The target was a prolyl 4-hydroxylase alpha subunit Fe(2+) 2OG dioxygenase domain-containing protein from Gammaproteobacteria.

Target sequence: MPANVKTRILFRSKHLNLYLVRYPEGHKVGPHLDMISEGRLYKLNCVLVKPKAGGEFSCEKNIFNLFGRVYLFRPDLYQHRVSKIERGSRWLLSFSLNTPGAGEPA

Starting minibinder, the first reference: GPSPLYRRLERLLRAQARAAGFRGRIDRDEVRRLADAIDRGDAREAKEIARDLKARRERYPSEDLEYQMANNFAVEVIREMRRRLR

Structure prediction before any mutation:
């Protein structure tokens, strides 16, 4: 049974979004893409609070990933997931940038 | 019977619901109306429906998986609309 995710929009525009997100104990995010209709999508995620157990991010390909704490990736191109939070909560600060371009995967 | 486009959109919705564990409801009549509008070449109605689907994104940021799956569906719709109504 999914638990409620709490999201605060700190900034939202056509090209740049900044969100503060809390994922509760028991939450998981199955493999998925963040699809876009055009351009390229980059996400820089900063894990402000790691859960005590679980809640591990994984992605087919990252631009970089510093111990699951700060990571930059193309969610529009590569499947990604977060394992079930077994204990604690996960707090995430997420920057997203949608840039102009062809939109085709490299 | 249901159109191939409607069947593809329905499969996409089911796959996204399974991945997210989402039990919420997406209006199947709206999906059917959209598929029918695209098949008829009714760009005005298709664009209106697609706009309404995209507007749901405004209430749930992309870091919410249920919202991201709704956004993915809207993107597939826009891509299909562009392909057929060009």
């Amino acid at each position: 049974m999914p638990a409620n995710v709490k999201t605060r929009i700190l900034f939202r525009s056509k090209h740049l979004n900044l969100y503060l997100v809390r994922y509760p104990e028991g939450h998981k995010v199955g493999p998925h893409l963040d699809m876009i209709s055009e351009g390229r999508l980059y996400k820089l995620n900063c894990v402000l609070v790691k859960p005590k157990a679980g809640g591990e991010f994984s992605c087919e390909k990252n631009i970089f990933n510093l111990f699951g704490r700060v990571y930059l990736f193309r969610p529009d191109l590569y499947q990604h997931r977060v394992s079930k939070i077994e204990r604690g909560s996960r707090w995430l600060l997420s920057f997203s940038l949608n840039t102009p371009g062809a939109g085709e995967p490299a | 019977g249901p159109s191939p486009l409607y069947r593809r959109l329905e499969r996409l919705l089911r796959a996204q619901a399974r991945a997210a564990g989402f039990r919420g409801r997406i209006d199947r009549d709206e999906v059917r109306r959209l598929a029918d509008a695209i098949d008829r070449g009714d760009a005005r109605e298709a664009k209106e429906i697609a706009r309404d689907l995209k507007a749901r994104r405004e209430r749930y940021p992309s870091e919410d998986l249920e919202y991201q799956m709704a956004n993915n569906f809207a993107v597939e719709v826009i891509r299909e609309m562009r392909r057929r109504l060009r």

Nothing here was measured: the structures and the outcomes all came from computational prediction.

## Mutant 1: Glu58→Trp/Pro61→Met

The backbone of binder Glu58, in helix 3, hydrogen-bonded to target Arg12, while Pro61 in the following loop rested against target Thr7, Ile9 and Tyr19. Applied to the reference, the swaps were predicted to strongly disfavor binding. No reliable pose emerged. Added bulk or a looser loop could have been responsible, but neither swap was tried alone.

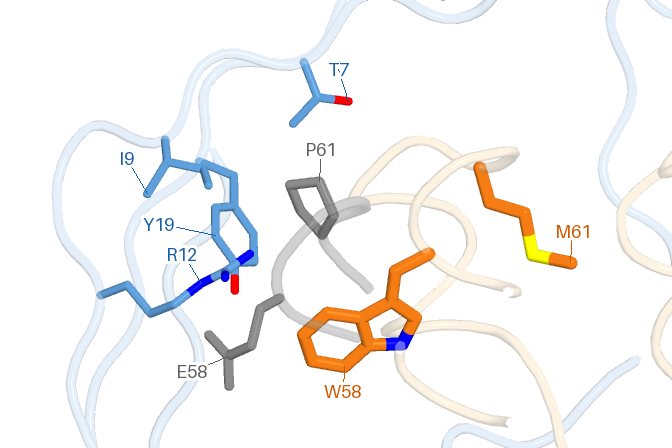
Glu58→Trp/Pro61→Met overlaid on the reference pose, with old side chains gray, new ones orange, and target Thr7, Ile9, Arg12 and Tyr19 blue. Here and below, any dashes link polar atoms that lie close in one sampled model; the text counts only contacts that most of the models share.

## Mutant 2: Arg82→Ala

Arg82, on binder helix 4, formed a salt bridge with target Glu38. Alanine made the modelled binder far less sticky toward the target. The complex became uncertain, probably because a methyl group could not replace that charge pairing.

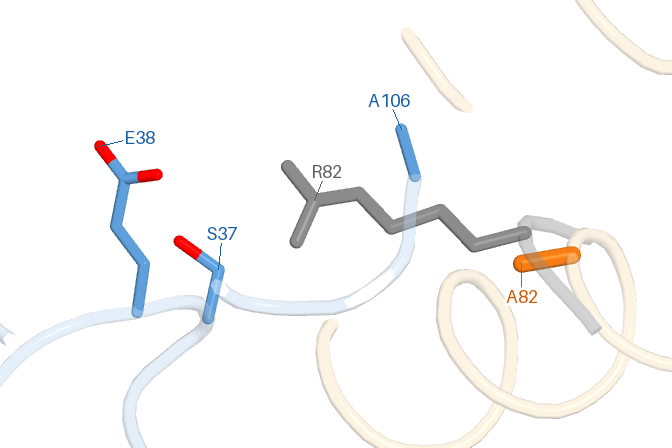
Arg82→Ala near target Ser37 and Glu38.

## Mutant 3: Glu76→Met

Binder Glu76, in helix 4, lay against target Met35. With methionine there, predicted binding improved greatly, and this mutant became the reference. Met76 kept the same partner, suggesting that a nonpolar side chain suited the greasy Met35 better than a carboxylate did. Elsewhere, binder Arg82 gained contact with target Ser37, and binder Pro61 lost target Ile9.

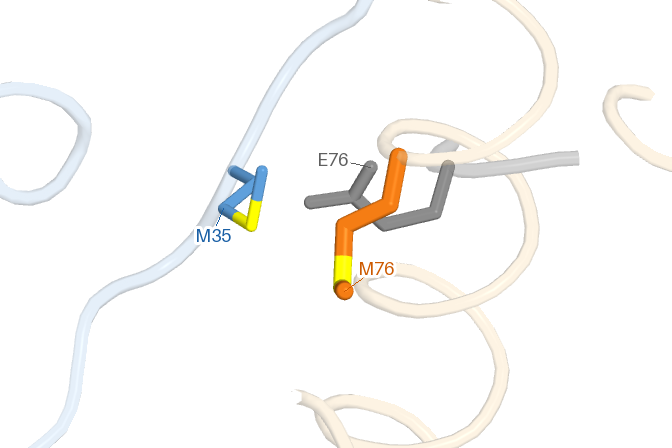
Glu76→Met beside target Met35.

## Mutant 4: Lys54→Met/Arg82→Ala

Binder Lys54 (helix 3) and Arg82 both formed salt bridges with target Glu38; Arg82 also touched target Ser37 and bonded to its backbone. Relative to the reference, the pair seemed to strongly disfavor complex formation in the model. No dependable pose remained, plausibly because Glu38 lost these positive partners. Arg82→Ala had already fared badly alone, so the cost of Lys54→Met was unclear.

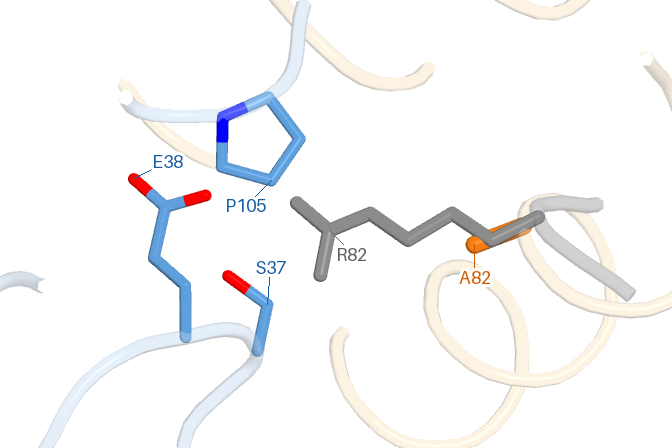
Arg82→Ala overlaid on the reference pose near target Ser37 and Glu38.

## Mutant 5: Ala19→Leu/Asn71→Arg

Binder Ala19 (helix 1) grazed target Gly30 and Pro31, and binder Asn71 (helix 4) hydrogen-bonded to the backbone of target Met35. Modelling suggested that the binder lost much of its affinity. It could not be placed with confidence; either larger side chain might have crowded the target loop.

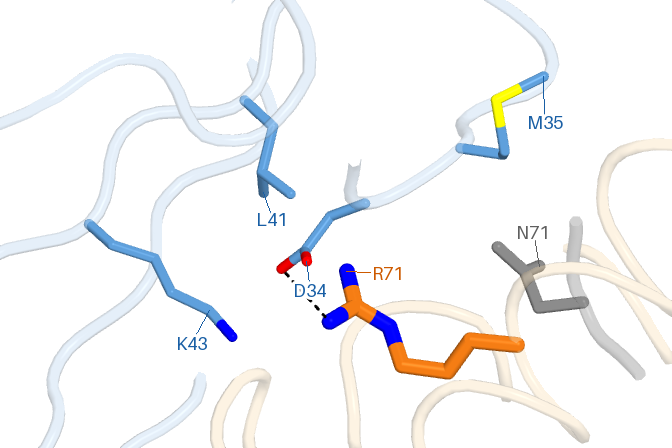
Asn71→Arg with target Asp34, Met35, Leu41 and Lys43.

## Mutant 6: Val75→Lys/Ile78→Arg

On binder helix 4, Val75 sat against target Met35, Ile36 and Ser37, and Ile78 brushed that serine. Carrying both swaps, the binder was expected to attach far less firmly. No convincing complex resulted, perhaps because long, charged side chains fitted poorly where nonpolar ones had met the loop.

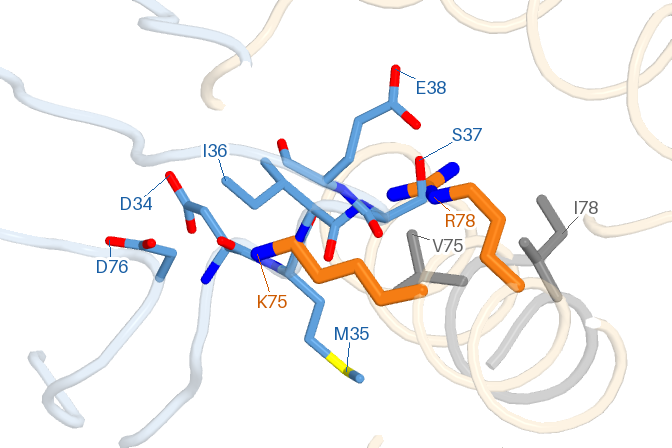
Val75→Lys/Ile78→Arg overlaid on the reference pose along target Asp34 through Glu38.

## Mutant 7: Lys47→Arg/Val75→Ala

Binder Lys47 (helix 3) had no lasting target contact, whereas Val75 touched target Met35, Ile36 and Ser37. Together the swaps were predicted to favor binding, and both entered the reference.

Arg47 still lacked a steady partner, and Ala75 kept target Met35 and Ile36. Binder Ile78 and Arg79 settled against target Ser37, while binder Arg82 shifted its packing from that serine to target Glu38. A smaller residue at 75 may have let the helix seat better, though neither swap was isolated.

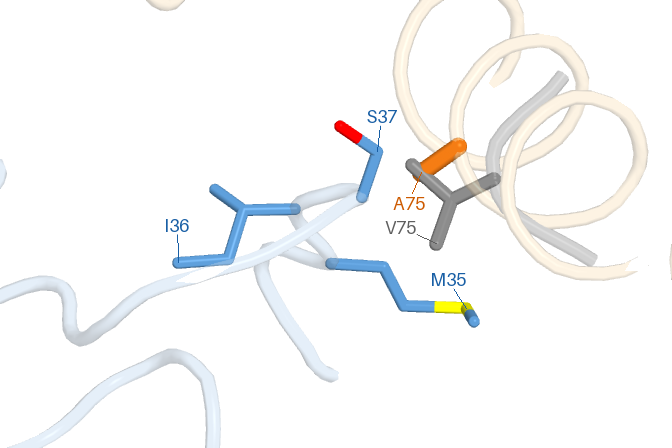
Val75→Ala facing target Met35, Ile36 and Ser37.

## Mutant 8: Asn72→Arg

Binder Asn72, in helix 4, hydrogen-bonded to the backbone of target Leu33 and Met35 and leaned on the latter. Arginine rendered the binder much less sticky in the prediction. The pose was unreliable, probably because arginine could not reproduce the short amide's bonding geometry.

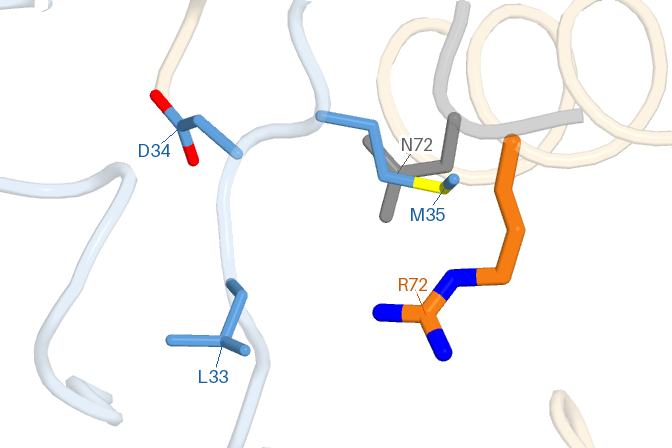
Asn72→Arg beside target Leu33, Asp34 and Met35.

## Mutant 9: Asn72→Trp

This swap replaced the same asparagine, with its bonds to target Leu33 and Met35, by an aromatic residue. Computed binding deteriorated sharply. Again no clear pose emerged, supporting the idea that this stretch of backbone needed a compact polar partner.

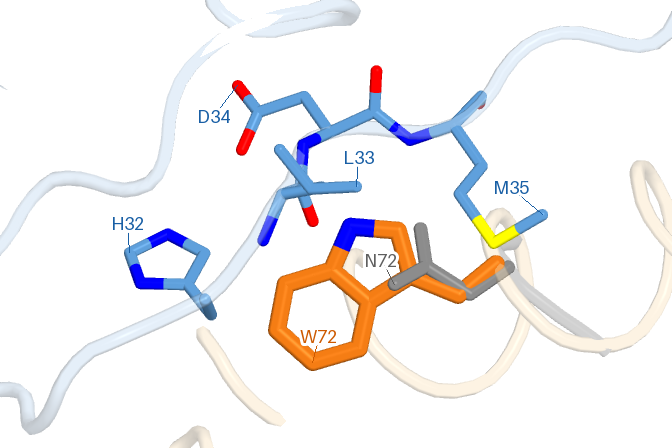
Asn72→Trp overlaid on the reference pose near target His32 through Met35.

## Mutant 10: Ala20→Met

Binder Ala20, in helix 1, shared a backbone-to-backbone hydrogen bond with target Gly30. Compared with the reference, methionine appeared to heavily disfavor the modelled complex. The binder found no trustworthy placement. Such a bond brings main chains close together, which may have left little room for a long side chain.

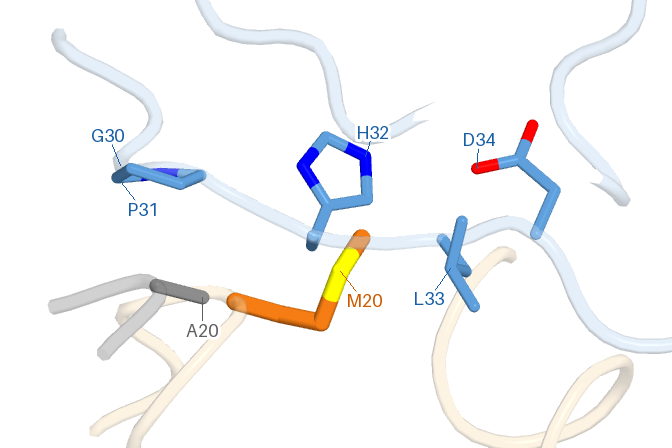
Ala20→Met overlaid on the reference pose near target Gly30 through Asp34.

## Mutant 11: Arg59→Lys

Binder loop residue Arg59 hydrogen-bonded through its backbone to target Asn17. Modelling suggested that affinity was roughly retained, and the reference stayed unchanged. The Lys59 backbone bonded to target Arg12 instead. With the main chain making the contact, a similar side chain probably mattered little.

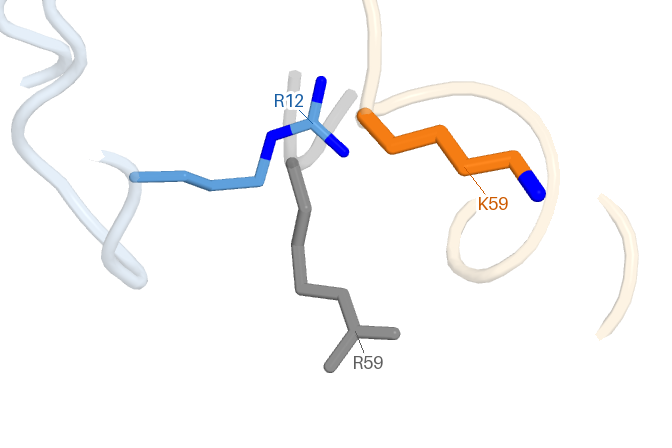
Arg59→Lys near target Arg12.

## Mutant 12: Ala75→Thr

Binder Ala75 nestled against target Met35 and Ile36. Carrying threonine, the binder was predicted to hold on much less firmly. Thr75 also reached target Ser37, but binder Arg79 and Arg82 lost their packing against target Ser37 and Glu38, respectively. The branched, polar side chain may have disturbed how the helix sat.

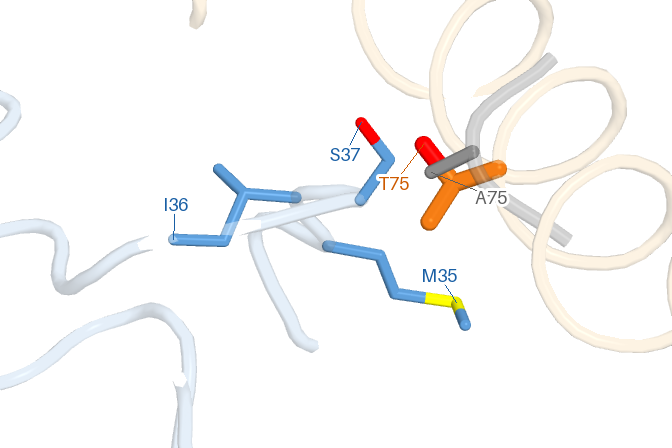
Ala75→Thr with target Met35, Ile36 and Ser37.

## Mutant 13: Ala75→Leu

Here a larger nonpolar residue replaced the alanine facing target Met35 and Ile36. Applied to the reference, it strongly disfavored predicted binding. Leu75 added target Ser37 to its contacts, while binder Ile78 and Arg79 lost that serine and Arg79 picked up target Met35. Since threonine had also fared badly, size seemed a likelier problem than polarity.

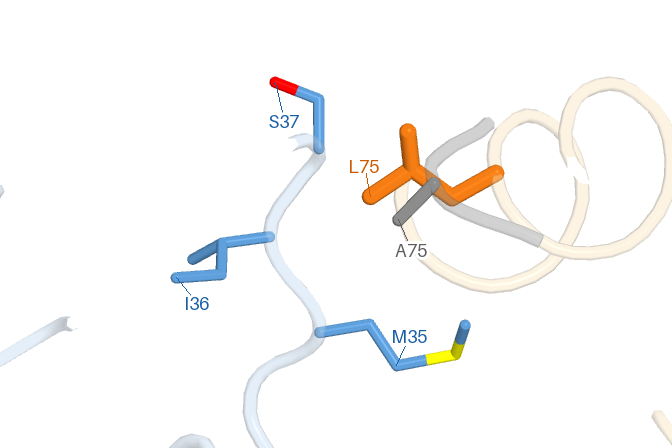
Ala75→Leu with target Met35, Ile36 and Ser37.

## Mutant 14: Ala19→Thr

Binder Ala19 made only glancing contact with target Gly30 and Pro31. Threonine left the modelled binder far less sticky. There was no reliable pose, and such light original contacts did not explain so large an effect.

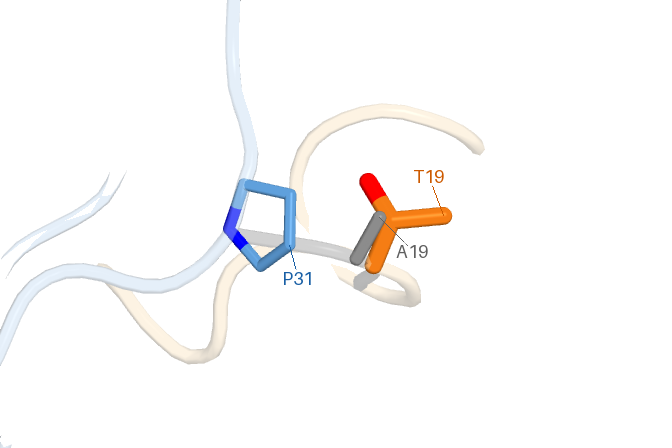
Ala19→Thr overlaid on the reference pose beside target Pro31.

## Mutant 15: Gln68→Trp

Binder Gln68, in helix 4, rested on target Asp34. For the tryptophan mutant, predicted binding worsened greatly.

Trp68 touched target His32 and hydrogen-bonded to target Asp34 and the Leu33 backbone. Binder Gln16 and Ala20 also met His32, and Gln16 bonded to the Leu33 backbone. However, binder Asn72 and Arg79 lost their bonds to the backbone of target Leu33 and Ile36, respectively, and binder Leu65 left target Val29. The ring's new contacts apparently displaced more valuable ones.

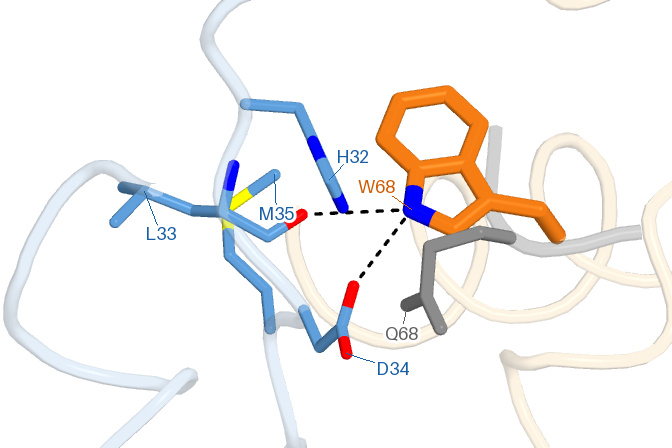
Gln68→Trp among target His32, Leu33, Asp34 and Met35.

## Mutant 16: Leu65→Met

Binder Leu65, early in helix 4, contacted target Val29. Methionine seemed to leave modelled complex formation about the same and was not carried forward. Met65 touched target Val29 and His32, binder Glu63 gained a hydrogen bond to target Ser94, and binder Arg82 met target Ser37. Either similarly sized nonpolar residue probably served.

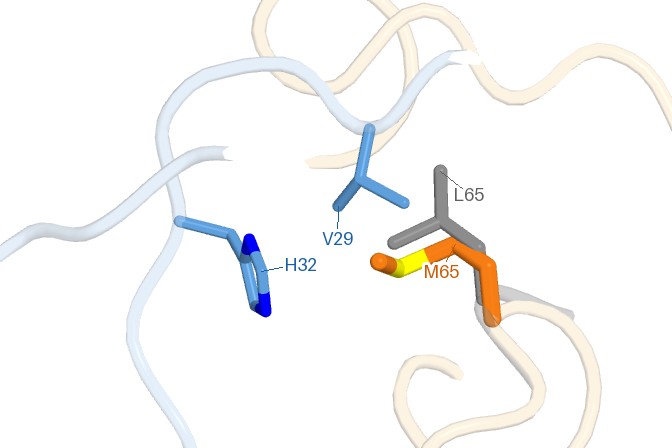
Leu65→Met beside target Val29 and His32.

## Mutant 17: Ala20→Ile

This swap put a branched side chain where binder Ala20 bonded, main chain to main chain, with target Gly30. Modelling indicated a large loss of affinity. As with methionine, the placement was uncertain, consistent with tight space there.

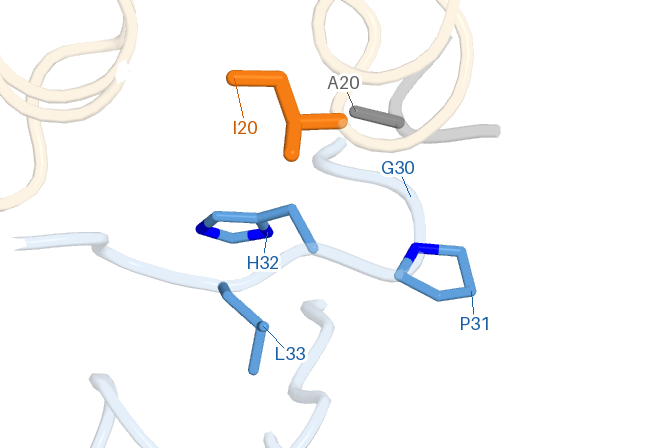
Ala20→Ile overlaid on the reference pose near target Gly30 through Leu33.

## Mutant 18: Ala20→Gly/Arg79→Lys

Binder Ala20 bonded to target Gly30, while binder Arg79 (helix 4) hydrogen-bonded to the backbone of target Ile36 and touched the adjacent Ser37. With both swaps, the binder was expected to attach far more weakly. No credible pose remained. Glycine might have loosened helix 1, or lysine might have missed arginine's bond; the effects could not be separated.

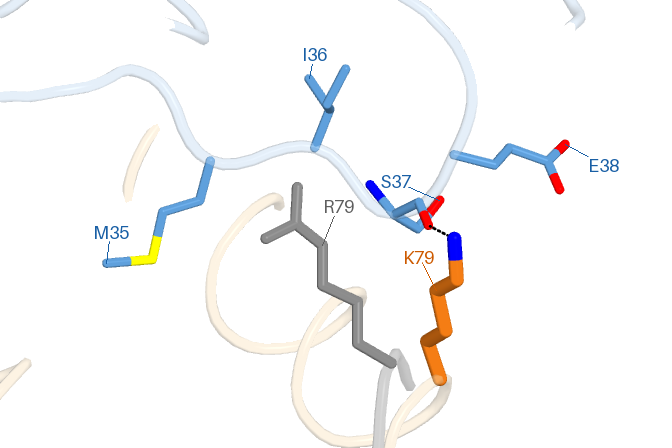
Arg79→Lys along target Met35 through Glu38.

## Mutant 19: Arg59→Pro

In the reference, the backbone of binder Arg59 bonded to target Asn17. Proline was predicted to favor binding and was kept. Pro59 preserved that bond and lay against target Lys14. Binder Glu58 gained a backbone hydrogen bond to target Asn98, and binder Ala20 and Pro61 met target His32 and Leu41, respectively. Unlike lysine, proline may have stiffened the loop in a useful shape.

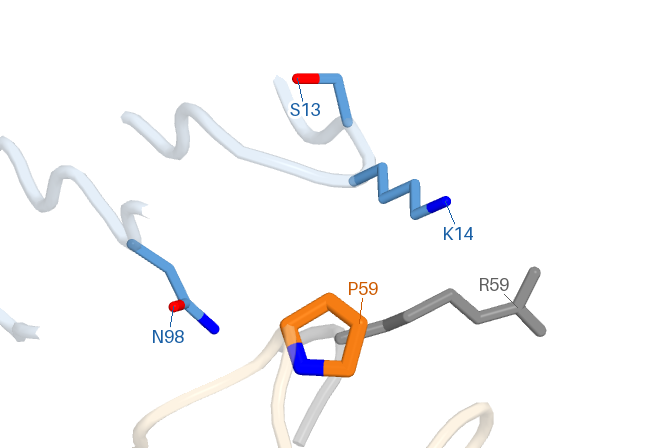
Arg59→Pro near target Ser13, Lys14 and Asn98.

## The best design and what the target favored

Mutant 19 was the best overall. It carried Lys47→Arg/Arg59→Pro/Val75→Ala/Glu76→Met and ranked far above the start, with a confidently predicted interface.

Final sequence: GPSPLYRRLERLLRAQARAAGFRGRIDRDEVRRLADAIDRGDAREAREIARDLKARREPYPSEDLEYQMANNFAAMVIREMRRRLR

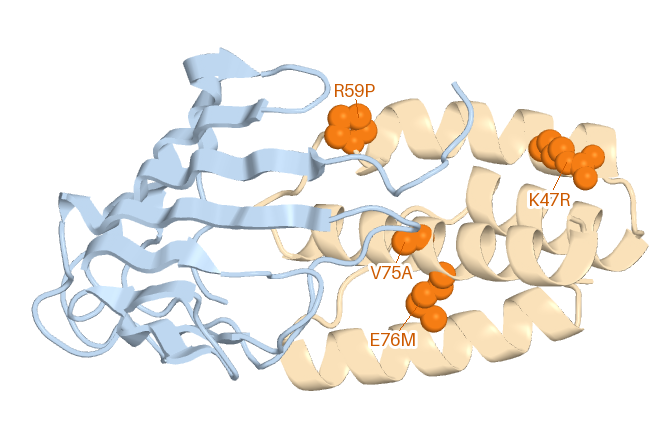
The final complex, with the target pale blue, the binder pale orange and side chains that differ from the start as orange spheres.

The predictions favored binder helix 4 lying closely along the target loop from Leu33 to Glu38. On the binder, that meant a short amide at 72 to bond to the target backbone, a small residue at 75, and methionine rather than glutamate at 76, against target Met35. Binder Arg82 paired with target Glu38. Binder Lys54 shared that glutamate and Arg79 bonded to the loop's backbone, though neither was varied alone.

Elsewhere on the binder, the models favored alanine at 19 and 20 and proline at 59, and accepted leucine or methionine at 65. Binder Pro61 and Glu63 reached the target's strands, with Glu63 pairing with target Lys43, but their individual worth went untested. The predictions argued against added bulk at binder positions 19, 20, 68, 72 and 75, and against removing the positive charge at 82.